# Recognition of a Lachnospiraceae nucleotidyltransferase domain by a nanobody

The target is a nucleotidyltransferase domain-containing protein from Lachnospiraceae, possibly represented here by a single domain.

Target sequence: MTAQVSKIVENDFRKRLERVLYLIESYGIRYSEIGVFGSYARNDYVAASDIDLCIITDYRPGLKVSGSLREDAEELNVDIVWITPDSFQNSDSRFMTNIRKDYRRVA

The binder is a nanobody of 115 residues, numbered sequentially along its chain.

Starting sequence: EVQLVESGGGLVQAGESLRLSCAASGSLSRINSMGWYRQPPGKQREGVAAISSDGRAVYAESVKGRFAISKANAKNTVYLQMNSLRPEDTAVYYCKVVDDDNVYWGQGTQVTVSS

This is the structural model for those sequences.
């Protein structure tokens, strides 16, 4: 049961990632890259974990569009963070340093 | 005001084809994406296909190889060619358009595939 449950959880998270990448494209989001961070990126997540996803872009959409995307992603247990390329490369905040540490590009 | 008008739905037998269209009109800003969602009976709405302004297309896994999305930019129109239809494709199909400012949805068009 333990190995079967692990495989089920892995497959669920891969499907969530596939679905949110589809969702981002379906909104026509312009981006430099998309990546994951946090527990999913470290491969130390559990069944209850969210996927932490960052969209690296200078072209964040307006509030109605980004709000709609956020609501759709929340149904997939995906948390979206918007980051500019400059901030991703150059910010020394603890938040950004932690993101870069775990970061794994997925698009 | 923005209006989305879907057409092309109907009743067909399994294995047949349909082509949906969705024409967007009104005071749209720059269109970023056009696409299709569907709501099967008693289920949540799910993505089917979308095409970005630069022509890149994405598809749900369940429709890859059978459905093809395309657009006519001069007409602000998106098309969905649905081939090899199956009963599980039965749903209300909704057009979705995203421009710089807003997300717009069509009223839906019924597609029914009988065995």
């Amino acid at each position: 049961m333990t190995a079967q449950v692990s495989k089920i959880v892995e497959n669920d998270f891969r499907k969530r990632l596939e679905r949110v990448l589809y969702l981002i494209e379906s909104y026509g989001i312009r981006y430099s890259e998309i990546g994951v961070f946090g527990s999913y990126a470290r491969n130390d997540y559990v069944a209850a974990s969210d996927i932490d996803l960052c969209i690296i872009t200078d072209y964040r959409p307006g509030l109605k569009v980004s709000g709609s995307l956020r609501e759709d992603a929340e149904e997939l247990n995906v948390d979206i963070v918007w980051i500019t390329p400059d901030s991703f490369q150059n910010s020394d905040s603890r938040f950004m340093t932690n993101i870069r540490k775990d970061y794994r590009r997925v698009a | 005001e923005v209006q989305l008008v879907e057409s092309g739905g109907g009743l067909v037998q399994a294995g047949e084809s349909l082509r949906l269209s969705c024409a967007a009109s009104g005071s749209l800003s720059r269109i970023n994406s056009m696409g299709w969602y569907r709501q099967p009976p008693g289920k949540q709405r799910e993505g089917v296909a979308a095409i970005s302004s630069d022509g890149r297309a994405v598809y749900a896994e369940s429709v890859k190889g059978r459905f093809a999305i395309s657009k006519a930019n001069a007409k602000n129109t998106v098309y969905l060619q649905m081939n090899s239809l199956r009963p599980e494709d039965t749903a209300v199909y909704y057009c979705k358009v995203v421009d710089d400012d807003n997300v717009y949805w069509g009223q839906g068009t019924q597609v029914t595939v009988s065995s």

The site spans two stretches of the target. One runs from helical Y22, E25, S26 and Y27 into the loop G28–Y31; the other from the loop R60–G62 into helical K64, V65 and S68. All structures and effects described here come from computation, not experiment.

At the outset, binder S33 hydrogen-bonds to the backbone of target S26 and rests against Y27. Binder A50 lies on S26, R56 pairs with E25, and V58 covers Y22 and E25, while V98 and V103 meet Y27 and V65. Each design is made from the best so far, the incumbent, and compared with it. Substitutions always refer to the binder.

1. N102D, in CDR3, leaves the modelled interaction about as strong as before. The asparagine only grazes target K64 and V65, whereas the aspartate forms a salt bridge with K64. Binder S33 and V98 lose some packing, however, which may offset the new charge pair. The starting design remains the incumbent.

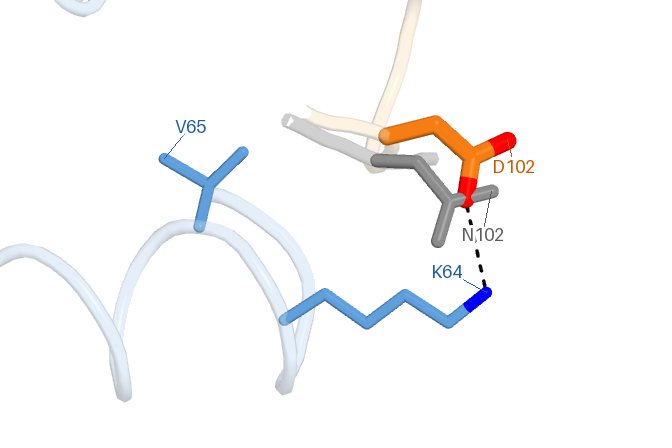
N102D beside target K64 and V65, with the old side chain gray, the new one orange and target residues blue. Each close-up shows one of several predicted models, with close polar atoms joined by dashes; the text goes by what most predictions agree on, which may be fewer bonds.

2. S33R, in CDR1, is predicted to weaken binding severely. The serine fits against target S26 and Y27, but with arginine the complex cannot be modelled reliably. The long, charged side chain probably lacks room, and it is not kept.

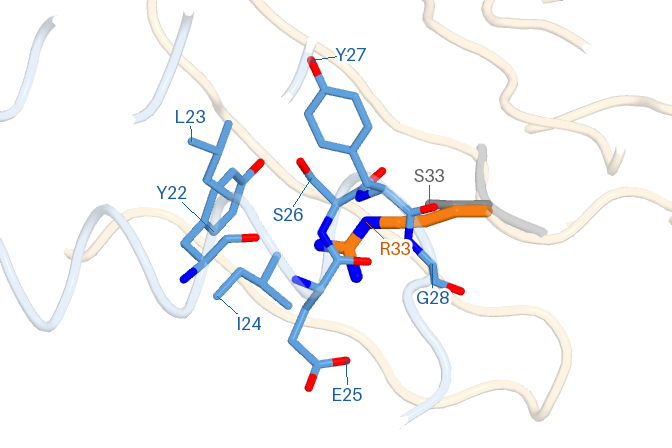
S33R laid onto the earlier design's pose, with target Y22 through G28.

3. With N32L in CDR1, D54F in CDR2 and N102D in CDR3, the modelled interface improves. D54 has no stable partner, whereas F54 lies against target R30, whose long side chain suits an aromatic ring. L32, like the asparagine, makes only glancing contact near target Y27 and G28. D102 pairs with K64, and binder D100 gains a backbone hydrogen bond to target G62. Since N102D alone changes little, the other substitutions probably contribute, though their shares are unknown. This design becomes the incumbent.

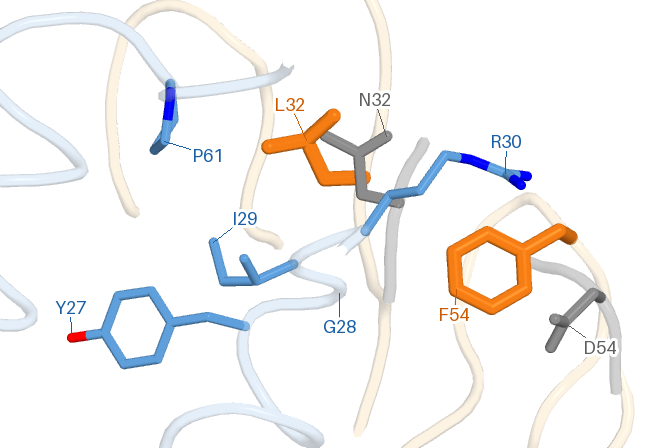
N32L and D54F with target Y27, G28, I29, R30 and P61.

4. The CDR2 pair A50L and S52L is expected to give a much weaker binder. L50 extends beyond the alanine's contact with target S26 to reach Y22, while L52 merely brushes E25 and G28. Binder S33 loses its packing on Y27, and V58 its packing on E25. The added bulk may be prying these neighbors away. Both substitutions are dropped.

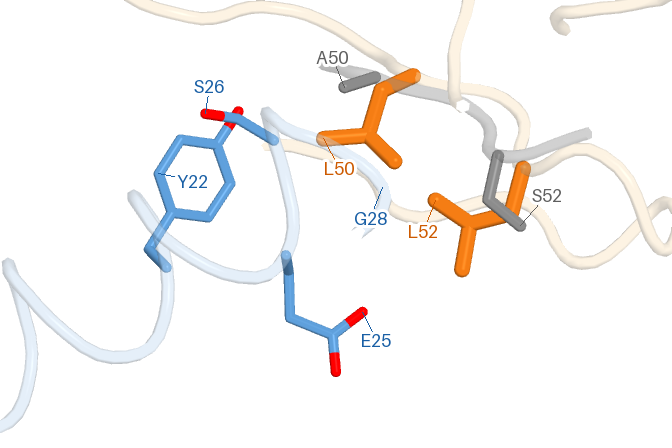
A50L and S52L with target Y22, E25, S26 and G28.

5. G55D in CDR2 together with V103I in CDR3 is computed to be favorable. In the incumbent, V103 scarcely reaches target Y27 and S68; the longer isoleucine settles on Y27 and V65, a good hydrophobic match. Position 55 makes no lasting contact as either residue, but neighboring F54 gains packing on target I29. Either substitution could be responsible, and both pass into the new incumbent.

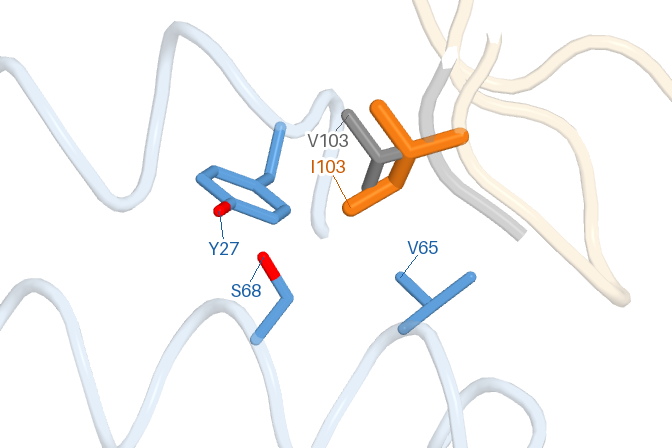
V103I with target Y27, V65 and S68.

6. D101Q and D102S, both in CDR3, are predicted to leave binding essentially unchanged. Position 101 stays at the fringe of target K64 and V65, and S102 replaces the salt bridge to K64 with a hydrogen bond. A neutral polar partner apparently serves this lysine about as well. The incumbent stands.

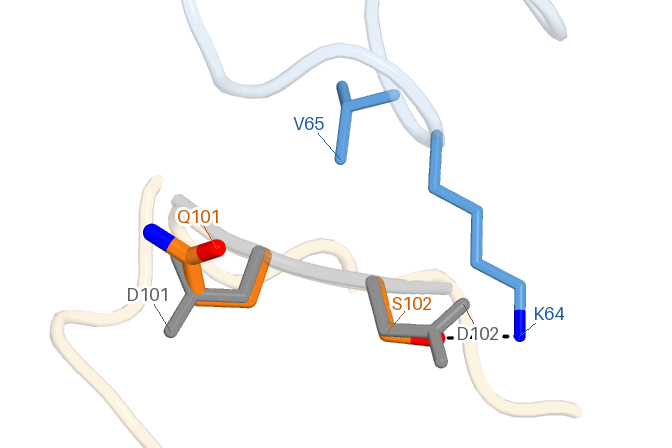
D102S and D101Q beside target K64 and V65.

7. When L32I in CDR1 is combined with Y59R in CDR2, the modelled interaction gets weaker. The incumbent's leucine rests on target G28, a contact the isoleucine loosens, perhaps because it branches closer to the backbone. Binder V98 also slips off Y27. Position 59 hardly touches target Y22 in either form, so its part is unclear. Neither is retained.

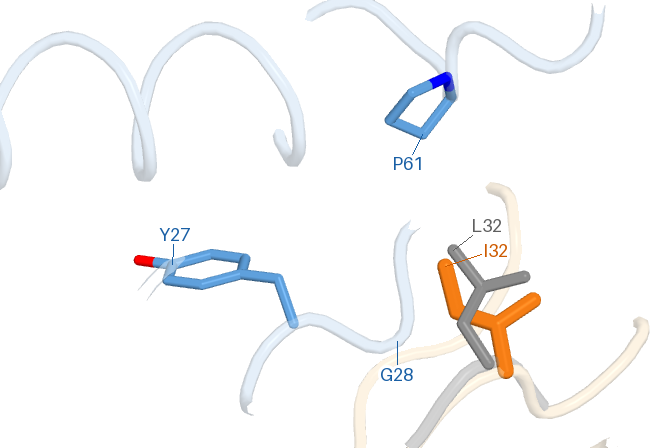
L32I with target Y27, G28 and P61.

8. L32M in CDR1, R56Y in CDR2 and D99Y in CDR3 make the modelled interface deteriorate sharply. Y56 still lies on target E25 but forfeits the arginine's salt bridge to it and its hydrogen bond to Y31. M32 loosens the contact with G28, and Y99 finds no partner. Binder F54, V98 and D100 also lose contacts. The missing charge pair is one plausible cause among several, and the design is set aside.

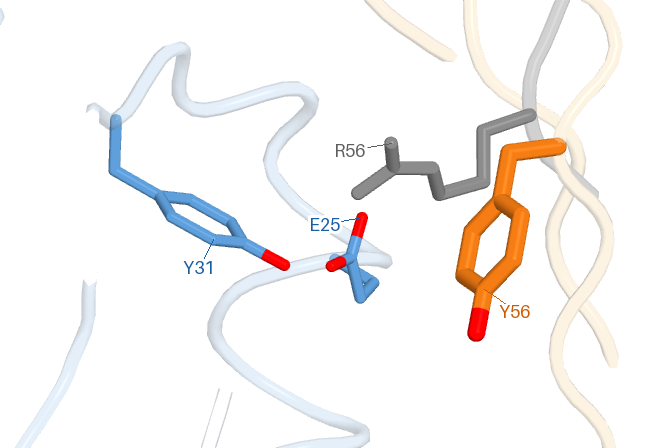
R56Y with target E25 and Y31.

9. A design carrying S33H in CDR1 and A50E in CDR2 is expected to be a far weaker binder. No dependable model of the complex emerges. Both original side chains are small and lie against target S26, so crowding is a likely explanation, though either replacement could cause it. The incumbent is unchanged.

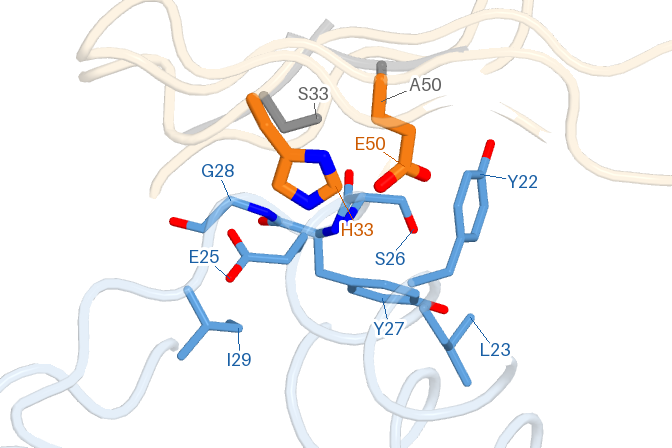
S33H and A50E laid onto the earlier design's pose, with target residues including Y22, E25, S26 and Y27.

10. D99Y alone, in CDR3, is computed to be unfavorable. The aspartate only skims target V65, and the tyrosine has no steady contact. As in design 8, binder F54 leaves I29, V98 leaves V65, and D100 loses its backbone bond to G62. The recurrence suggests that position 99 helps set the shape of CDR3. D99 stays.

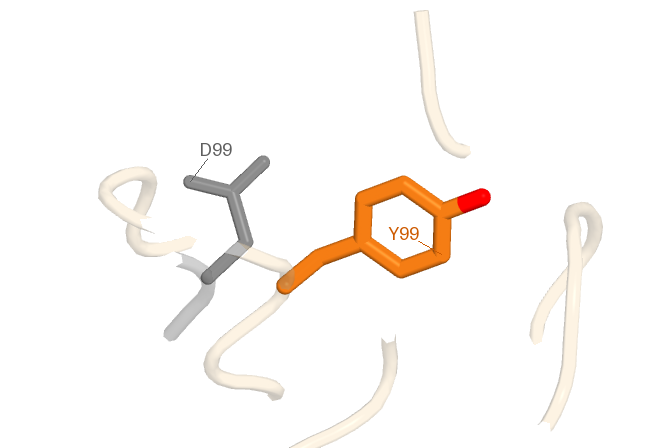
D99Y, with no target residue close enough to be drawn.

11. The modelled interaction gets much weaker with D100S and D102M in CDR3. S100 lacks the backbone hydrogen bond to target G62, and M102 lies against K64 without pairing with its charge. Binder F54 and V98 lose packing too. Design 6 tolerates losing that salt bridge, which casts suspicion on a shifted loop or the methionine's nonpolar character. Both are discarded.

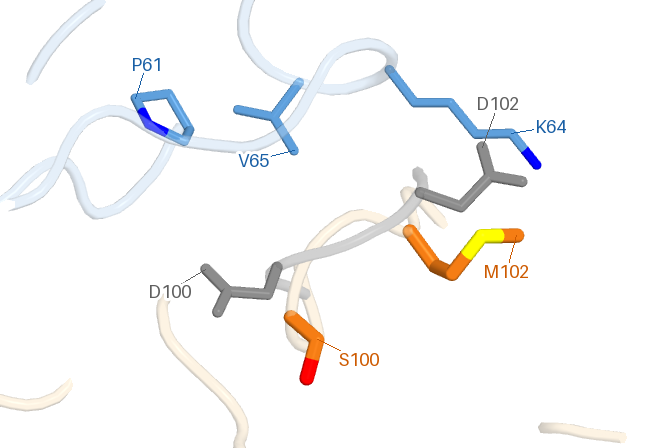
D102M and D100S with target P61, K64 and V65.

12. S33Q in CDR1, R56L in CDR2 and I103H in CDR3 are predicted to weaken binding greatly. The binder cannot be placed with confidence. The substitutions enlarge the residue against target S26, remove the charge facing E25 and put a polar ring where isoleucine covers Y27 and V65. Their effects cannot be separated, and none is kept.

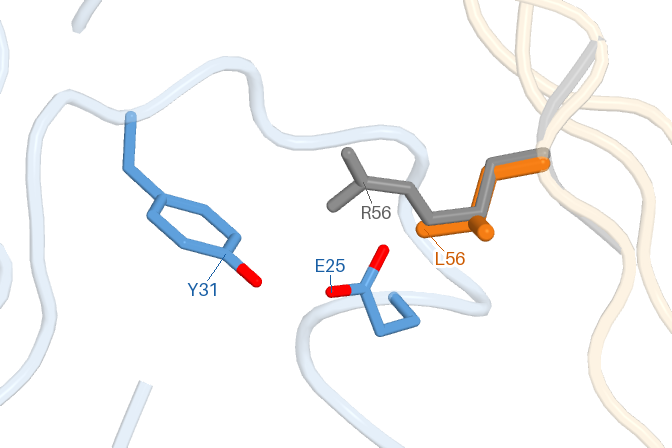
R56L laid onto the earlier design's pose, with target E25 and Y31.

13. S33D in CDR1, with D99F and D101I in CDR3, is computed to be strongly unfavorable. Again there is no reliable binding arrangement. Aspartate may be a poor substitute for the serine hydroxyl beside the backbone of target S26. The original D99 and D101 have only marginal contacts, but their hydrophobic replacements could disturb the loop. The incumbent remains.

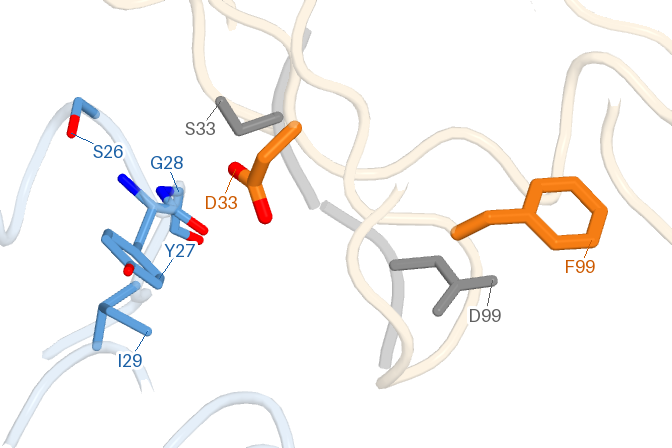
S33D and D99F laid onto the earlier design's pose, with target S26, Y27, G28 and I29.

14. With A50G, R56N and Y59W, all in CDR2, the modelled interface deteriorates. Glycine gives up the alanine's contact with target S26, and the short, neutral N56 loses the bonds to E25 and Y31. W59 remains peripheral to Y22. The lost contacts plausibly account for the decline, and the design is not adopted.

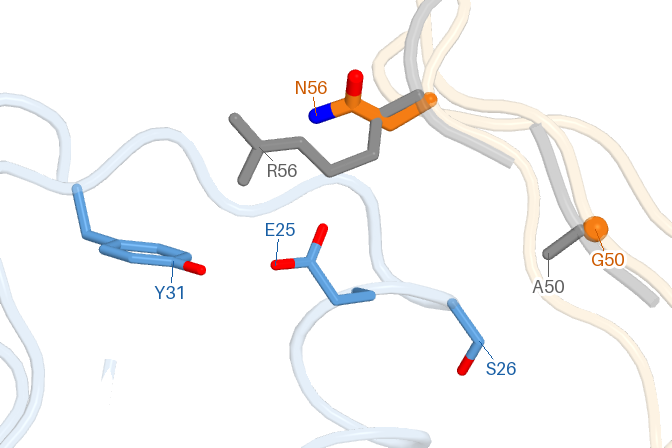
R56N and A50G with target E25, S26 and Y31.

15. D100Q, in CDR3, is predicted to strengthen binding. The glutamine preserves the backbone hydrogen bond to target G62, adds a hydrogen bond to the backbone of R60 and packs against P61. Its greater reach and its amide, which can donate hydrogen bonds, appear to suit this loop, even though binder V98 loses contact with V65. This becomes the incumbent.

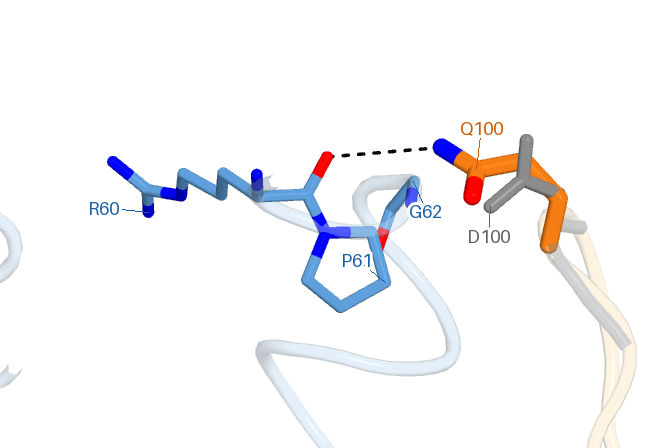
D100Q with target R60, P61 and G62.

16. Pairing S33G in CDR1 with D102E in CDR3 is expected to yield a much weaker binder. Glycine loses both the hydrogen bond to target S26 and the packing on Y27, while E102 maintains the salt bridge with K64. The framework gains contacts with target Y22 and S26, but binder F54, V58 and Q100 lose some of theirs, suggesting a shifted binder. The missing serine is the likelier cause. Neither substitution is kept.

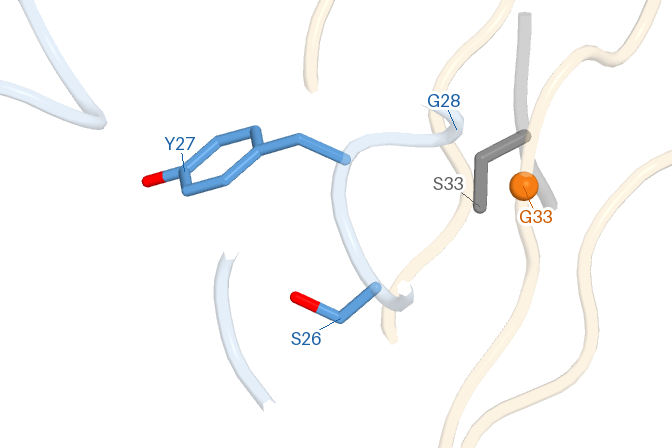
S33G with target S26, Y27 and G28.

17. A50D and Y59A in CDR2, with D102E in CDR3, are computed to be roughly neutral. D50 keeps the packing on target S26 and adds a hydrogen bond to it. A59 is as marginal to Y22 as the tyrosine, and E102 still pairs with K64. This tolerance of glutamate supports attributing the decline in design 16 mainly to S33G. The incumbent stands.

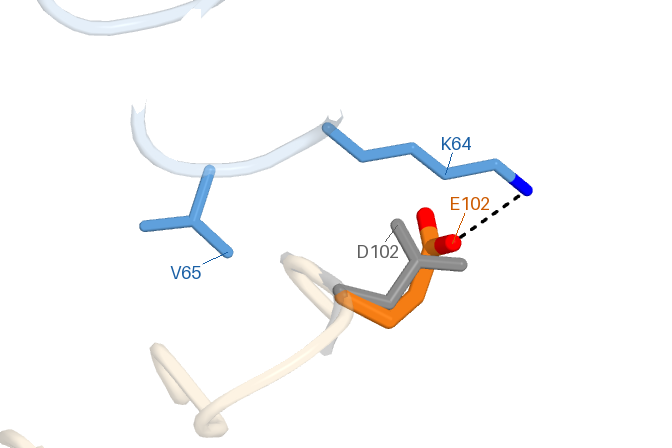
D102E beside target K64 and V65.

The best overall is design 15, which carries N32L, D54F, G55D, D100Q, N102D and V103I. Its interface is modelled with confidence, and it is expected to be a much stronger binder than the starting nanobody.

Final sequence: EVQLVESGGGLVQAGESLRLSCAASGSLSRILSMGWYRQPPGKQREGVAAISSFDRAVYAESVKGRFAISKANAKNTVYLQMNSLRPEDTAVYYCKVVDQDDIYWGQGTQVTVSS

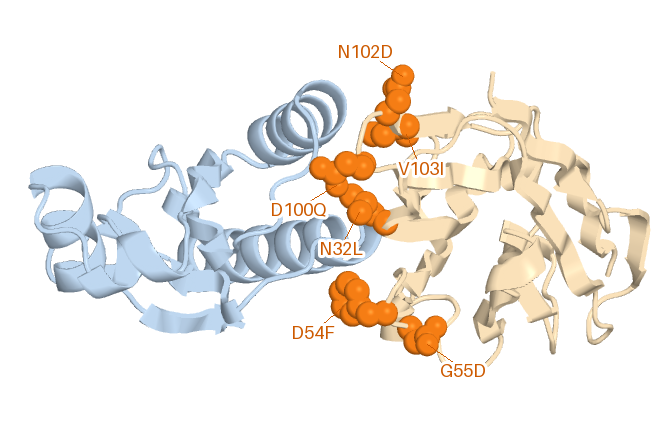
The final complex, with the target pale blue, the binder pale orange and side chains that differ from the start as orange spheres.

The predictions favor a close fit around target S26 and Y27, centered on serine at binder position 33; every design replacing it fares far worse, whether the newcomer is larger or smaller. Position 50 suits a compact side chain, alanine or apparently aspartate. Around this center, the favored design places leucine at 32 on target G28, phenylalanine at 54 on I29 and R30, arginine at 56 opposite E25, and valine at 58 across Y22, E25 and S26.

In CDR3, the predictions favor hydrophobic V98 and I103 over target Y27, with I103 also covering V65, and glutamine at 100 along the R60–G62 loop. Position 102 accepts an acidic or small polar partner for K64, with no clear reward for the salt bridge itself. They argue against aromatic residues at 99, and, less certainly because the substitutions come in combination, against bulk at 50 and 52 or loss of the arginine at 56.